# A nanobody on a phenylalanine-centred site: reading mutations one at a time

The most distinctive residue of this site is a phenylalanine on a helix of the target, with side chains from several parts of the binder gathered around it. The target is a DUF1493 family protein from Enterobacteriaceae, and the binder is a nanobody, a single antibody domain that makes most of its contacts through three loops, CDR1 to CDR3. Every structure and every verdict on binding below comes from computer modelling; nothing was measured in a laboratory.

Target sequence: MNPHSRQLGPIIIYFLKTARFSEKEIALLTYDTRLFHDLDLFGDTAENILEILQREFNVDMSSFKFDKYFPTEYSQDVKHIDKLNTLLFFKFNAIARKHFLNIKEKVDGIYANYRPITLHMIEMSIREKKWADSIE

Starting nanobody: QVQLVESGGGLVQAGGSLRLSCAASGSTYRINPMGWYRQAPGKQREVVATSTRSGITPYADSVKGRFTISRDNDKNTVDLQMNNLKPEDTADYYCRALVKIASGLYDVYWGQGTQVTVSS

A model of the two together, with the target as the first chain:
């Protein structure tokens, strides 16, 4: 544990608990944690979590564009990510290593096409009552 | 925390069928992928089948055409329909699930296992 890391404040902790994160999961997160890039939130799950901002915190989400930050659940991008996830599940062997690296390179490129949403952006949006798309 | 519970194992004659089920509880909405491993006595644990949230379902070569994995994303369950069972399918079958916790980092969850015995 890094005692000098920014500790999550009560506003973001409440958001995460409403989004059904467990206490143990929350303990691993920082303000720099990215919803899609770090946690693989996308599609319907990401939509439901972001709706908390509007529903529970009355955040004006009128400027929010889902496709800027997340792929949709059944998009080609998700299929590539899921291929990588299946290879990780299979505990990759030597014959499959080049195939794994090719898929990983493609998936890294997919992540790069989406703007990150950090927990810091979530908290700032709650404080501002308006979707705050700013880079930290 | 995710908890996995398997069911459906048992004794079956060669050529028979069994259906295994794995139910996840806890913080389950971020599980991806989810599937089955097996371990025969004296052997290393090996992958059997996997299902992702988007419906990609790869299989081990030894079970292709005989086993079918299916996943219910709403119930957080994964089932393994095992047909035309052979004595070499005898093993403990384990549910396994992954949750991404950071770039390049995954939590891995295992069930307690369910025994499948296929007699000649």
């Amino acid at each position: 544990m890094n005692p000098h890391s920014r500790q999550l404040g009560p506003i973001i902790i409440y958001f995460l608990k409403t989004a059904r994160f467990s206490e143990k999961e929350i303990a691993l997160l920082t303000y720099d944690t990215r919803l899609f890039h770090d946690l693989d939130l996308f599609g319907d799950t990401a939509e439901n979590i972001l709706e908390i901002l509007q529903r529970e915190f009355n955040v004006d989400m009128s400027s929010f564009k889902f496709d800027k930050y997340f792929p949709t659940e059944y998009s080609q991008d998700v299929k590539h990510i899921d291929k990588l996830n299946t290879l990780l599940f299979f505990k990759f062997n030597a014959i499959a290593r080049k195939h794994f690296l090719n898929i990983k390179e493609k998936v890294d490129g997919i992540y790069a096409n989406y703007r990150p949403i950090t927990l810091h952006m979530i908290e700032m949006s709650i404080r501002e009552k308006k979707w705050a798309d700013s880079i930290e | 925390q995710v908890q996995l519970v398997e069911s459906g194992g048992g004794l079956v004659q060669a050529g028979g069928s069994l259906r295994l089920s794995c139910a996840a509880s806890g913080s389950t909405y971020r599980i991806n992928p989810m599937g089955w491993y097996r371990q025969a006595p004296g052997k290393q644990r090996e992958v059997v089948a996997t299902s992702t949230r988007s419906g990609i379902t790869p299989y081990a070569d030894s079970v292709k055409g005989r086993f079918t994995i299916s996943r219910d994303n709403d119930k957080n369950t994964v089932d393994l329909q095992m047909n035309n069972l052979k004595p070499e399918d005898t093993a403990d079958y384990y549910c396994r699930a992954l949750v991404k916790i950071a770039s390049g980092l995954y939590d891995v969850y295992w069930g307690q296992g369910t025994q499948v015995t296929v007699s000649s």

Numbering runs sequentially along each chain, not by an antibody scheme. The central phenylalanine is target Phe89, next to Phe90. In the starting model, binder Pro33, Tyr37, Val47, Thr50, Arg96 and Leu98 all touch Phe89. Around this greasy centre lie charged target residues: Glu25 facing CDR1, Asp82 facing CDR1 and CDR2, and Asp40 facing CDR3, where binder Lys100 forms a salt bridge with it. Each mutant below is compared with the best design so far.

1. Is the threonine 50 to tyrosine mutant a stronger binder than the best design so far? No, it is predicted to be weaker. Thr50 sits in CDR2 and packs on target Phe89; Tyr50 packs on Phe90 instead. Binder Tyr37 loses both its packing on Phe89 and its hydrogen bond to that residue's backbone. The larger aromatic ring probably disturbs the neighbouring contacts. Thr50 stays.

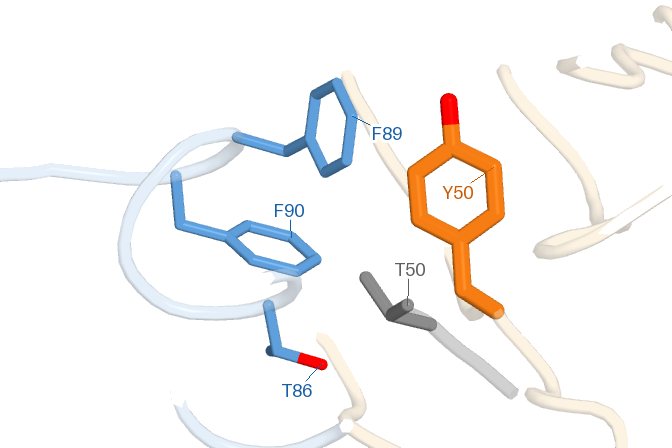
Threonine 50 to tyrosine, with the old side chain in gray, the new one in orange and target residues Thr86, Phe89 and Phe90 in blue. In every panel, a dashed line is a polar contact in that particular model; the text counts only contacts that most of the models share.

2. What is the net effect on binding when arginine 30 becomes proline? A net gain, by prediction. Arg30, in CDR1, forms a salt bridge with target Glu25 and packs on Phe21 and Leu41. Pro30 gives up that charge pairing and packs on Asp40 and Leu41. Nearby, binder Thr28 gains hydrogen bonds to the backbone of Arg20 and, through its own backbone, to Glu25. These new contacts may compensate for the lost salt bridge. Pro30 is carried forward.

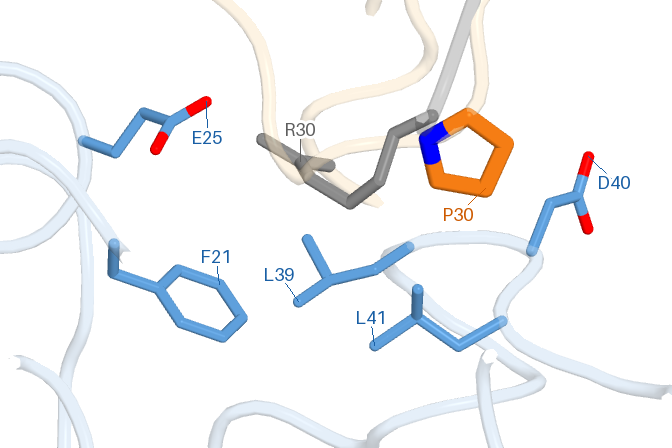
Arginine 30 to proline, with target residues Phe21, Glu25, Leu39, Asp40 and Leu41.

3. Can I order serine 54 to alanine without worrying about losing binding? No, binding is predicted to drop, and by a large margin. Ser54, in CDR2, holds target Asp82 with two hydrogen bonds, one from its backbone and one from its side chain. Ala54 keeps the backbone bond and the packing on Lys79 and Asp82, but has no hydroxyl to make the other. Losing that polar contact with a charged residue is the likely reason. Ser54 stays.

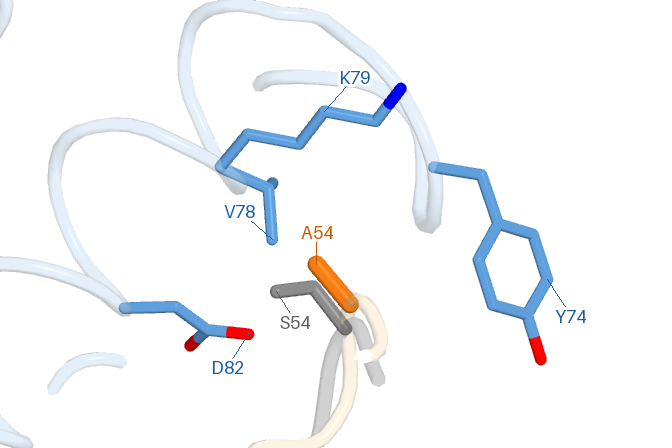
Serine 54 to alanine, with target residues Tyr74, Val78, Lys79 and Asp82.

4. What would you expect alanine 102 to glycine to do to the strength of binding, if anything? Probably nothing: the two are predicted to be about equal. Residue 102 lies in CDR3 and meets target Asp38 through a hydrogen bond between the two backbones. Gly102 keeps that bond, which plausibly explains the tie, since a side chain is not needed for it. Ala102 stays.

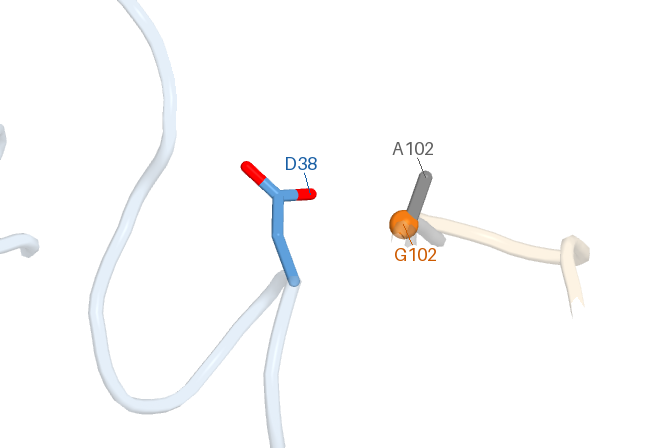
Alanine 102 to glycine, with target residue Asp38.

5. Quick question: is the mutant that pairs proline 58 to aspartate with arginine 96 to serine predicted to bind the target better? No, it is predicted to bind far worse. In CDR2, Pro58 packs on target Thr86 and Phe90, and Asp58 keeps only Phe90. In CDR3, Arg96 packs on Phe89 and hydrogen-bonds to its backbone; Ser96 keeps the packing but loses the bond. A charge beside Phe90 and a shorter side chain at Phe89 could each hurt, but this pair cannot separate them. Pro58 and Arg96 stay.

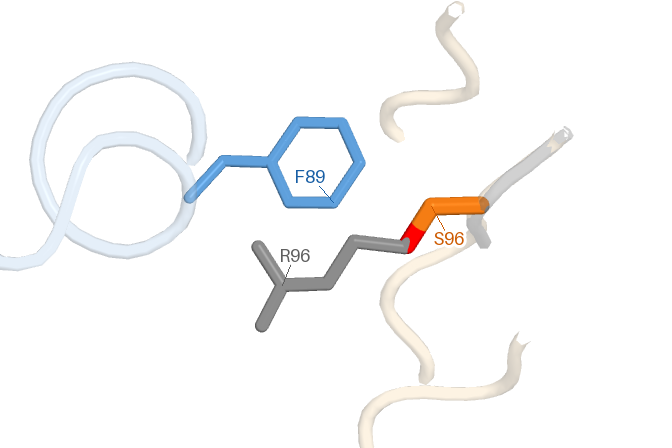
Arginine 96 to serine, with target residue Phe89.

6. Is the glycine 35 to lysine mutant a stronger binder than the best design so far? No, it is predicted to be far weaker. Gly35, in CDR1, makes only slight contact with target Phe89, and the model cannot place Lys35 with confidence. A long, charged side chain is probably a poor match for the space beside this aromatic residue. Gly35 stays.

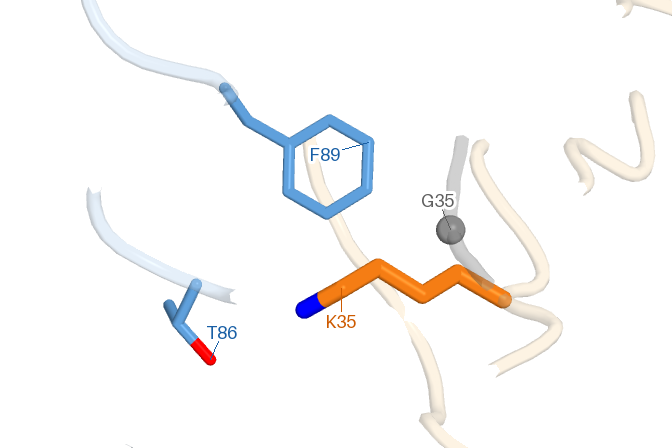
Glycine 35 to lysine, with target residues Thr86 and Phe89.

7. What is the net effect on binding of asparagine 32 to histidine? A large net loss, by prediction. Asn32, in CDR1, hydrogen-bonds to target Asp82. His32 loses that bond and packs on Phe42 and Asn85 instead, while the hydrogen bonds from binder Thr28 and Tyr29 to Glu25 also disappear. The new packing apparently does not repay the lost polar contacts. Asn32 stays.

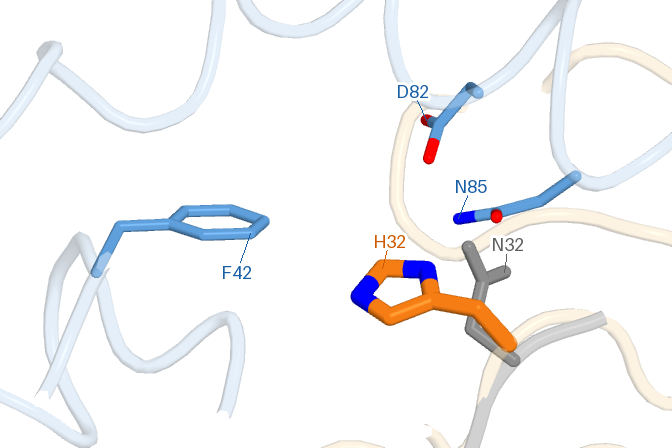
Asparagine 32 to histidine, with target residues Phe42, Asp82 and Asn85.

8. Can I order threonine 50 to leucine without worrying about losing binding? No, binding is predicted to drop. Yet Leu50 touches more of the target than Thr50 does, packing on Thr86 and Phe90 as well as Phe89. The only loss seen elsewhere is binder Ser54's packing on Asp82, so the contacts do not really explain the result. Thr50 stays.

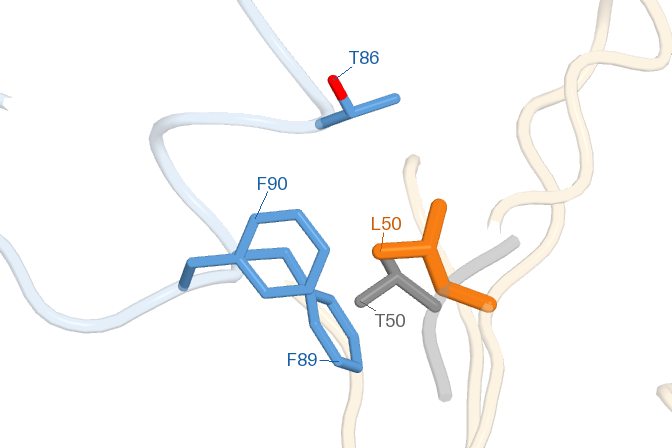
Threonine 50 to leucine, with target residues Thr86, Phe89 and Phe90.

9. What would you expect proline 33 to isoleucine to do to the strength of binding? Probably weaken it, and severely. Pro33, in CDR1, packs on target Asn85 and Phe89, whereas Ile33 has no reliable position in the model. Both residues are hydrophobic, so greasiness alone seems not to be enough here. Pro33 stays.

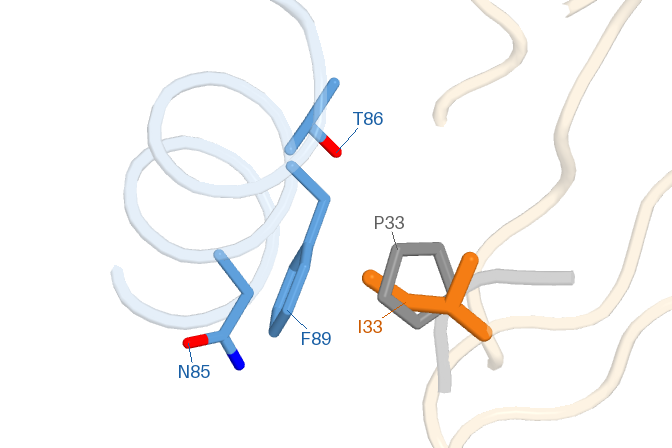
Proline 33 to isoleucine, with target residues Asn85, Thr86 and Phe89.

10. Quick question: is the mutant that combines proline 58 to alanine with tyrosine 106 to arginine predicted to bind the target better? Yes, predicted binding goes up. Ala58 keeps Pro58's packing on target Phe90 but loses Thr86. In CDR3, Arg106 keeps Tyr106's packing on Leu88 and adds a hydrogen bond to Asn85. That extra bond may help, but the two mutations were made together, so neither can claim the gain. Ala58 and Arg106 are both carried forward.

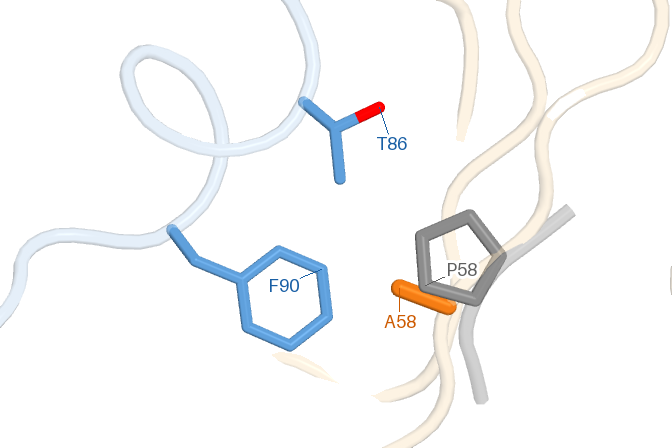
Proline 58 to alanine, with target residues Thr86 and Phe90.

11. Is the leucine 98 to lysine mutant a stronger binder than the best design so far? No, it is predicted to be far weaker. Leu98, in CDR3, packs on target Phe89; Lys98 only grazes Leu88. Swapping a hydrophobic side chain for a charged one probably costs the contact with this greasy patch. Leu98 stays.

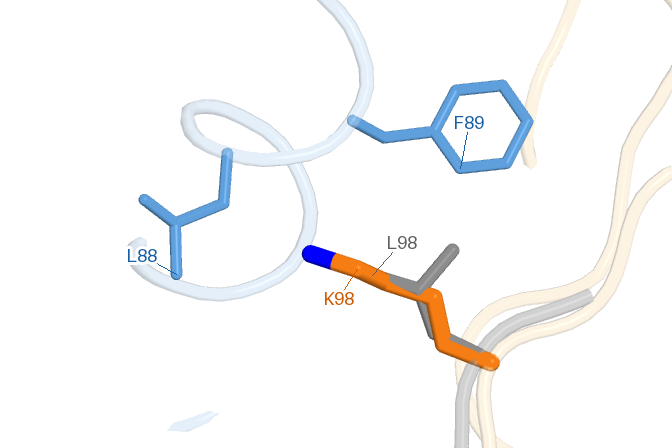
Leucine 98 to lysine, with target residues Leu88 and Phe89.

12. What is the net effect on binding when glycine 35 becomes arginine and leucine 98 becomes serine? A large net loss, by prediction. Neither Arg35 nor Ser98 settles into a trustworthy position, and Leu98's packing on target Phe89 is gone. A bulky charge at 35 and a small polar residue at 98 both look ill-suited to this surface, though the pair does not show how much each costs. Gly35 and Leu98 stay.

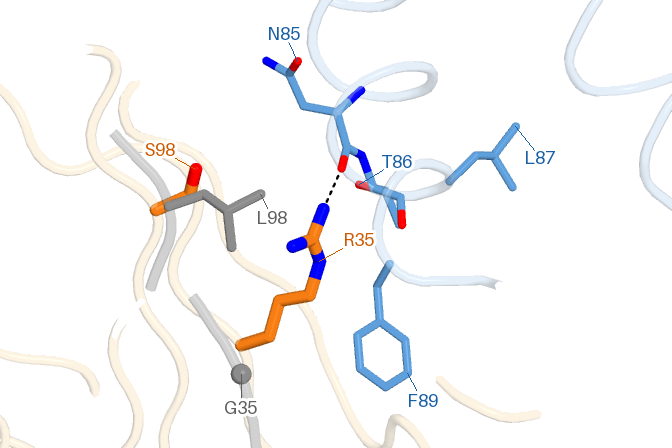
Glycine 35 to arginine and leucine 98 to serine, with target residues Asn85, Thr86, Leu87 and Phe89.

13. Can I order proline 30 to isoleucine without worrying about losing binding? No, binding is predicted to drop. Pro30 packs on target Asp40 and Leu41, while Ile30 moves to Leu39. Around it contacts are traded: binder Ser27 gains a hydrogen bond to Glu25, but Tyr29 loses its packing on Glu25 and Leu39. The swap of one hydrophobic residue for another suggests that shape matters here as well as greasiness. Pro30 stays.

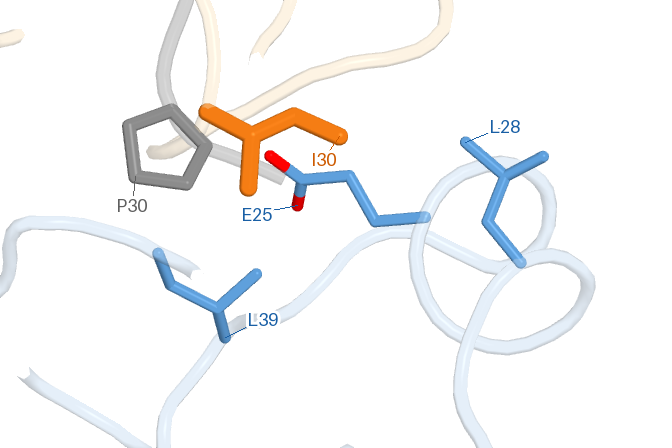
Proline 30 to isoleucine, with the old binder laid onto the new pose and target residues Glu25, Leu28 and Leu39.

14. What would you expect tyrosine 29 to phenylalanine to do to the strength of binding? Probably strengthen it. Tyr29, in CDR1, packs on target Phe21, Glu25 and Leu39. Phe29 keeps all three, adds Leu28 and Leu29, and makes a backbone hydrogen bond to Glu25. Without the polar hydroxyl, the ring probably suits these leucines better. Phe29 is carried forward.

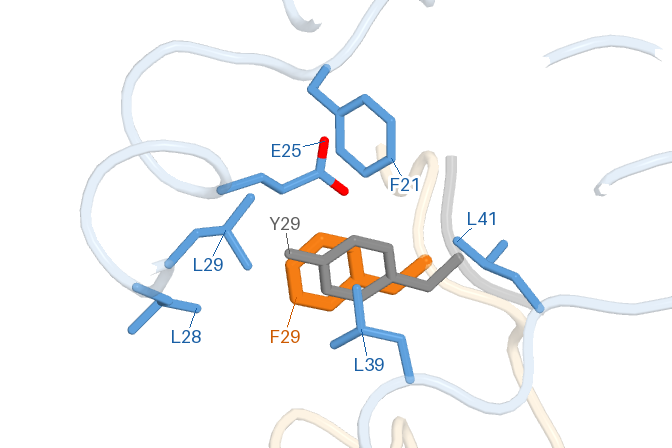
Tyrosine 29 to phenylalanine, with target residues Phe21, Glu25, Leu28, Leu29, Leu39 and Leu41.

15. Quick question: is the mutant that pairs arginine 96 to tyrosine with leucine 98 to valine predicted to bind the target better? No, it is predicted to bind far worse. Tyr96 still packs on target Phe89 but loses Arg96's hydrogen bond to its backbone. Leu98 packs on Leu88, while the shorter Val98 makes only faint contact with Phe89. Either loss could matter, and the pair does not separate them. Arg96 and Leu98 stay.

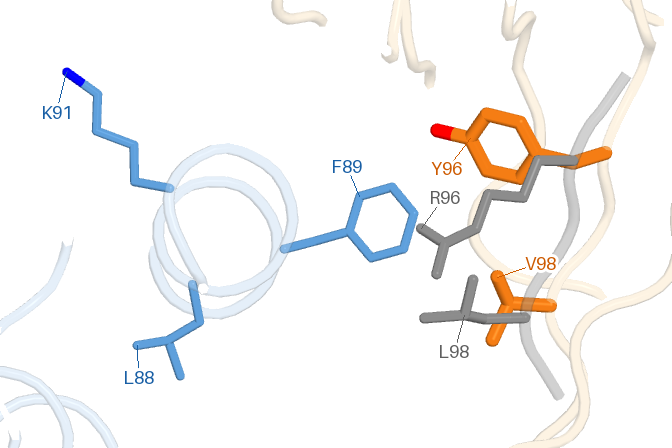
Arginine 96 to tyrosine and leucine 98 to valine, with target residues Leu88, Phe89 and Lys91.

The overall best is therefore the mutant from question 14, which carries Phe29, Pro30, Ala58 and Arg106. It is predicted to bind far better than the starting nanobody.

Final nanobody: QVQLVESGGGLVQAGGSLRLSCAASGSTFPINPMGWYRQAPGKQREVVATSTRSGITAYADSVKGRFTISRDNDKNTVDLQMNNLKPEDTADYYCRALVKIASGLRDVYWGQGTQVTVSS

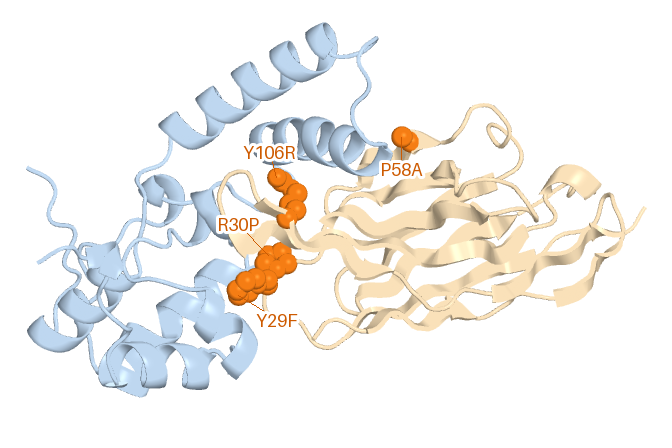
The whole final complex, target in pale blue and binder in pale orange, with the side chains that differ from the start shown as orange spheres.

What does this target want from a binder? The predictions favor a hydrophobic centre ringed by well-placed polar contacts. Around Phe89 and Leu88, they favor proline at 33 and leucine at 98. Lysine at 98 brings a large predicted loss on its own; serine and valine go with large losses too, but only alongside other mutations. Glycine suits 35, where both long, charged replacements go with large losses, one of them in a pair. Threonine suits 50, since tyrosine and leucine are both predicted to be worse, even though leucine adds contacts.

Asp82 calls for small polar partners: asparagine at 32 and serine at 54. Near Glu25 and the neighbouring leucines, phenylalanine at 29 and proline at 30 are favored, and arginine's salt bridge at 30 proves dispensable in the model. Arginine at 96 looks valuable for its bond to the Phe89 backbone, but it was only ever changed as part of a pair. Alanine at 58 and arginine at 106 are favored together, with their shares unknown. Position 102 tolerates glycine, and Lys100, with its salt bridge to Asp40, was never tested.

What to avoid, by these predictions, is charge pushed against the phenylalanines, the loss of a hydrogen bond to Asp82, and the assumption that a bigger or greasier side chain will always raise predicted binding.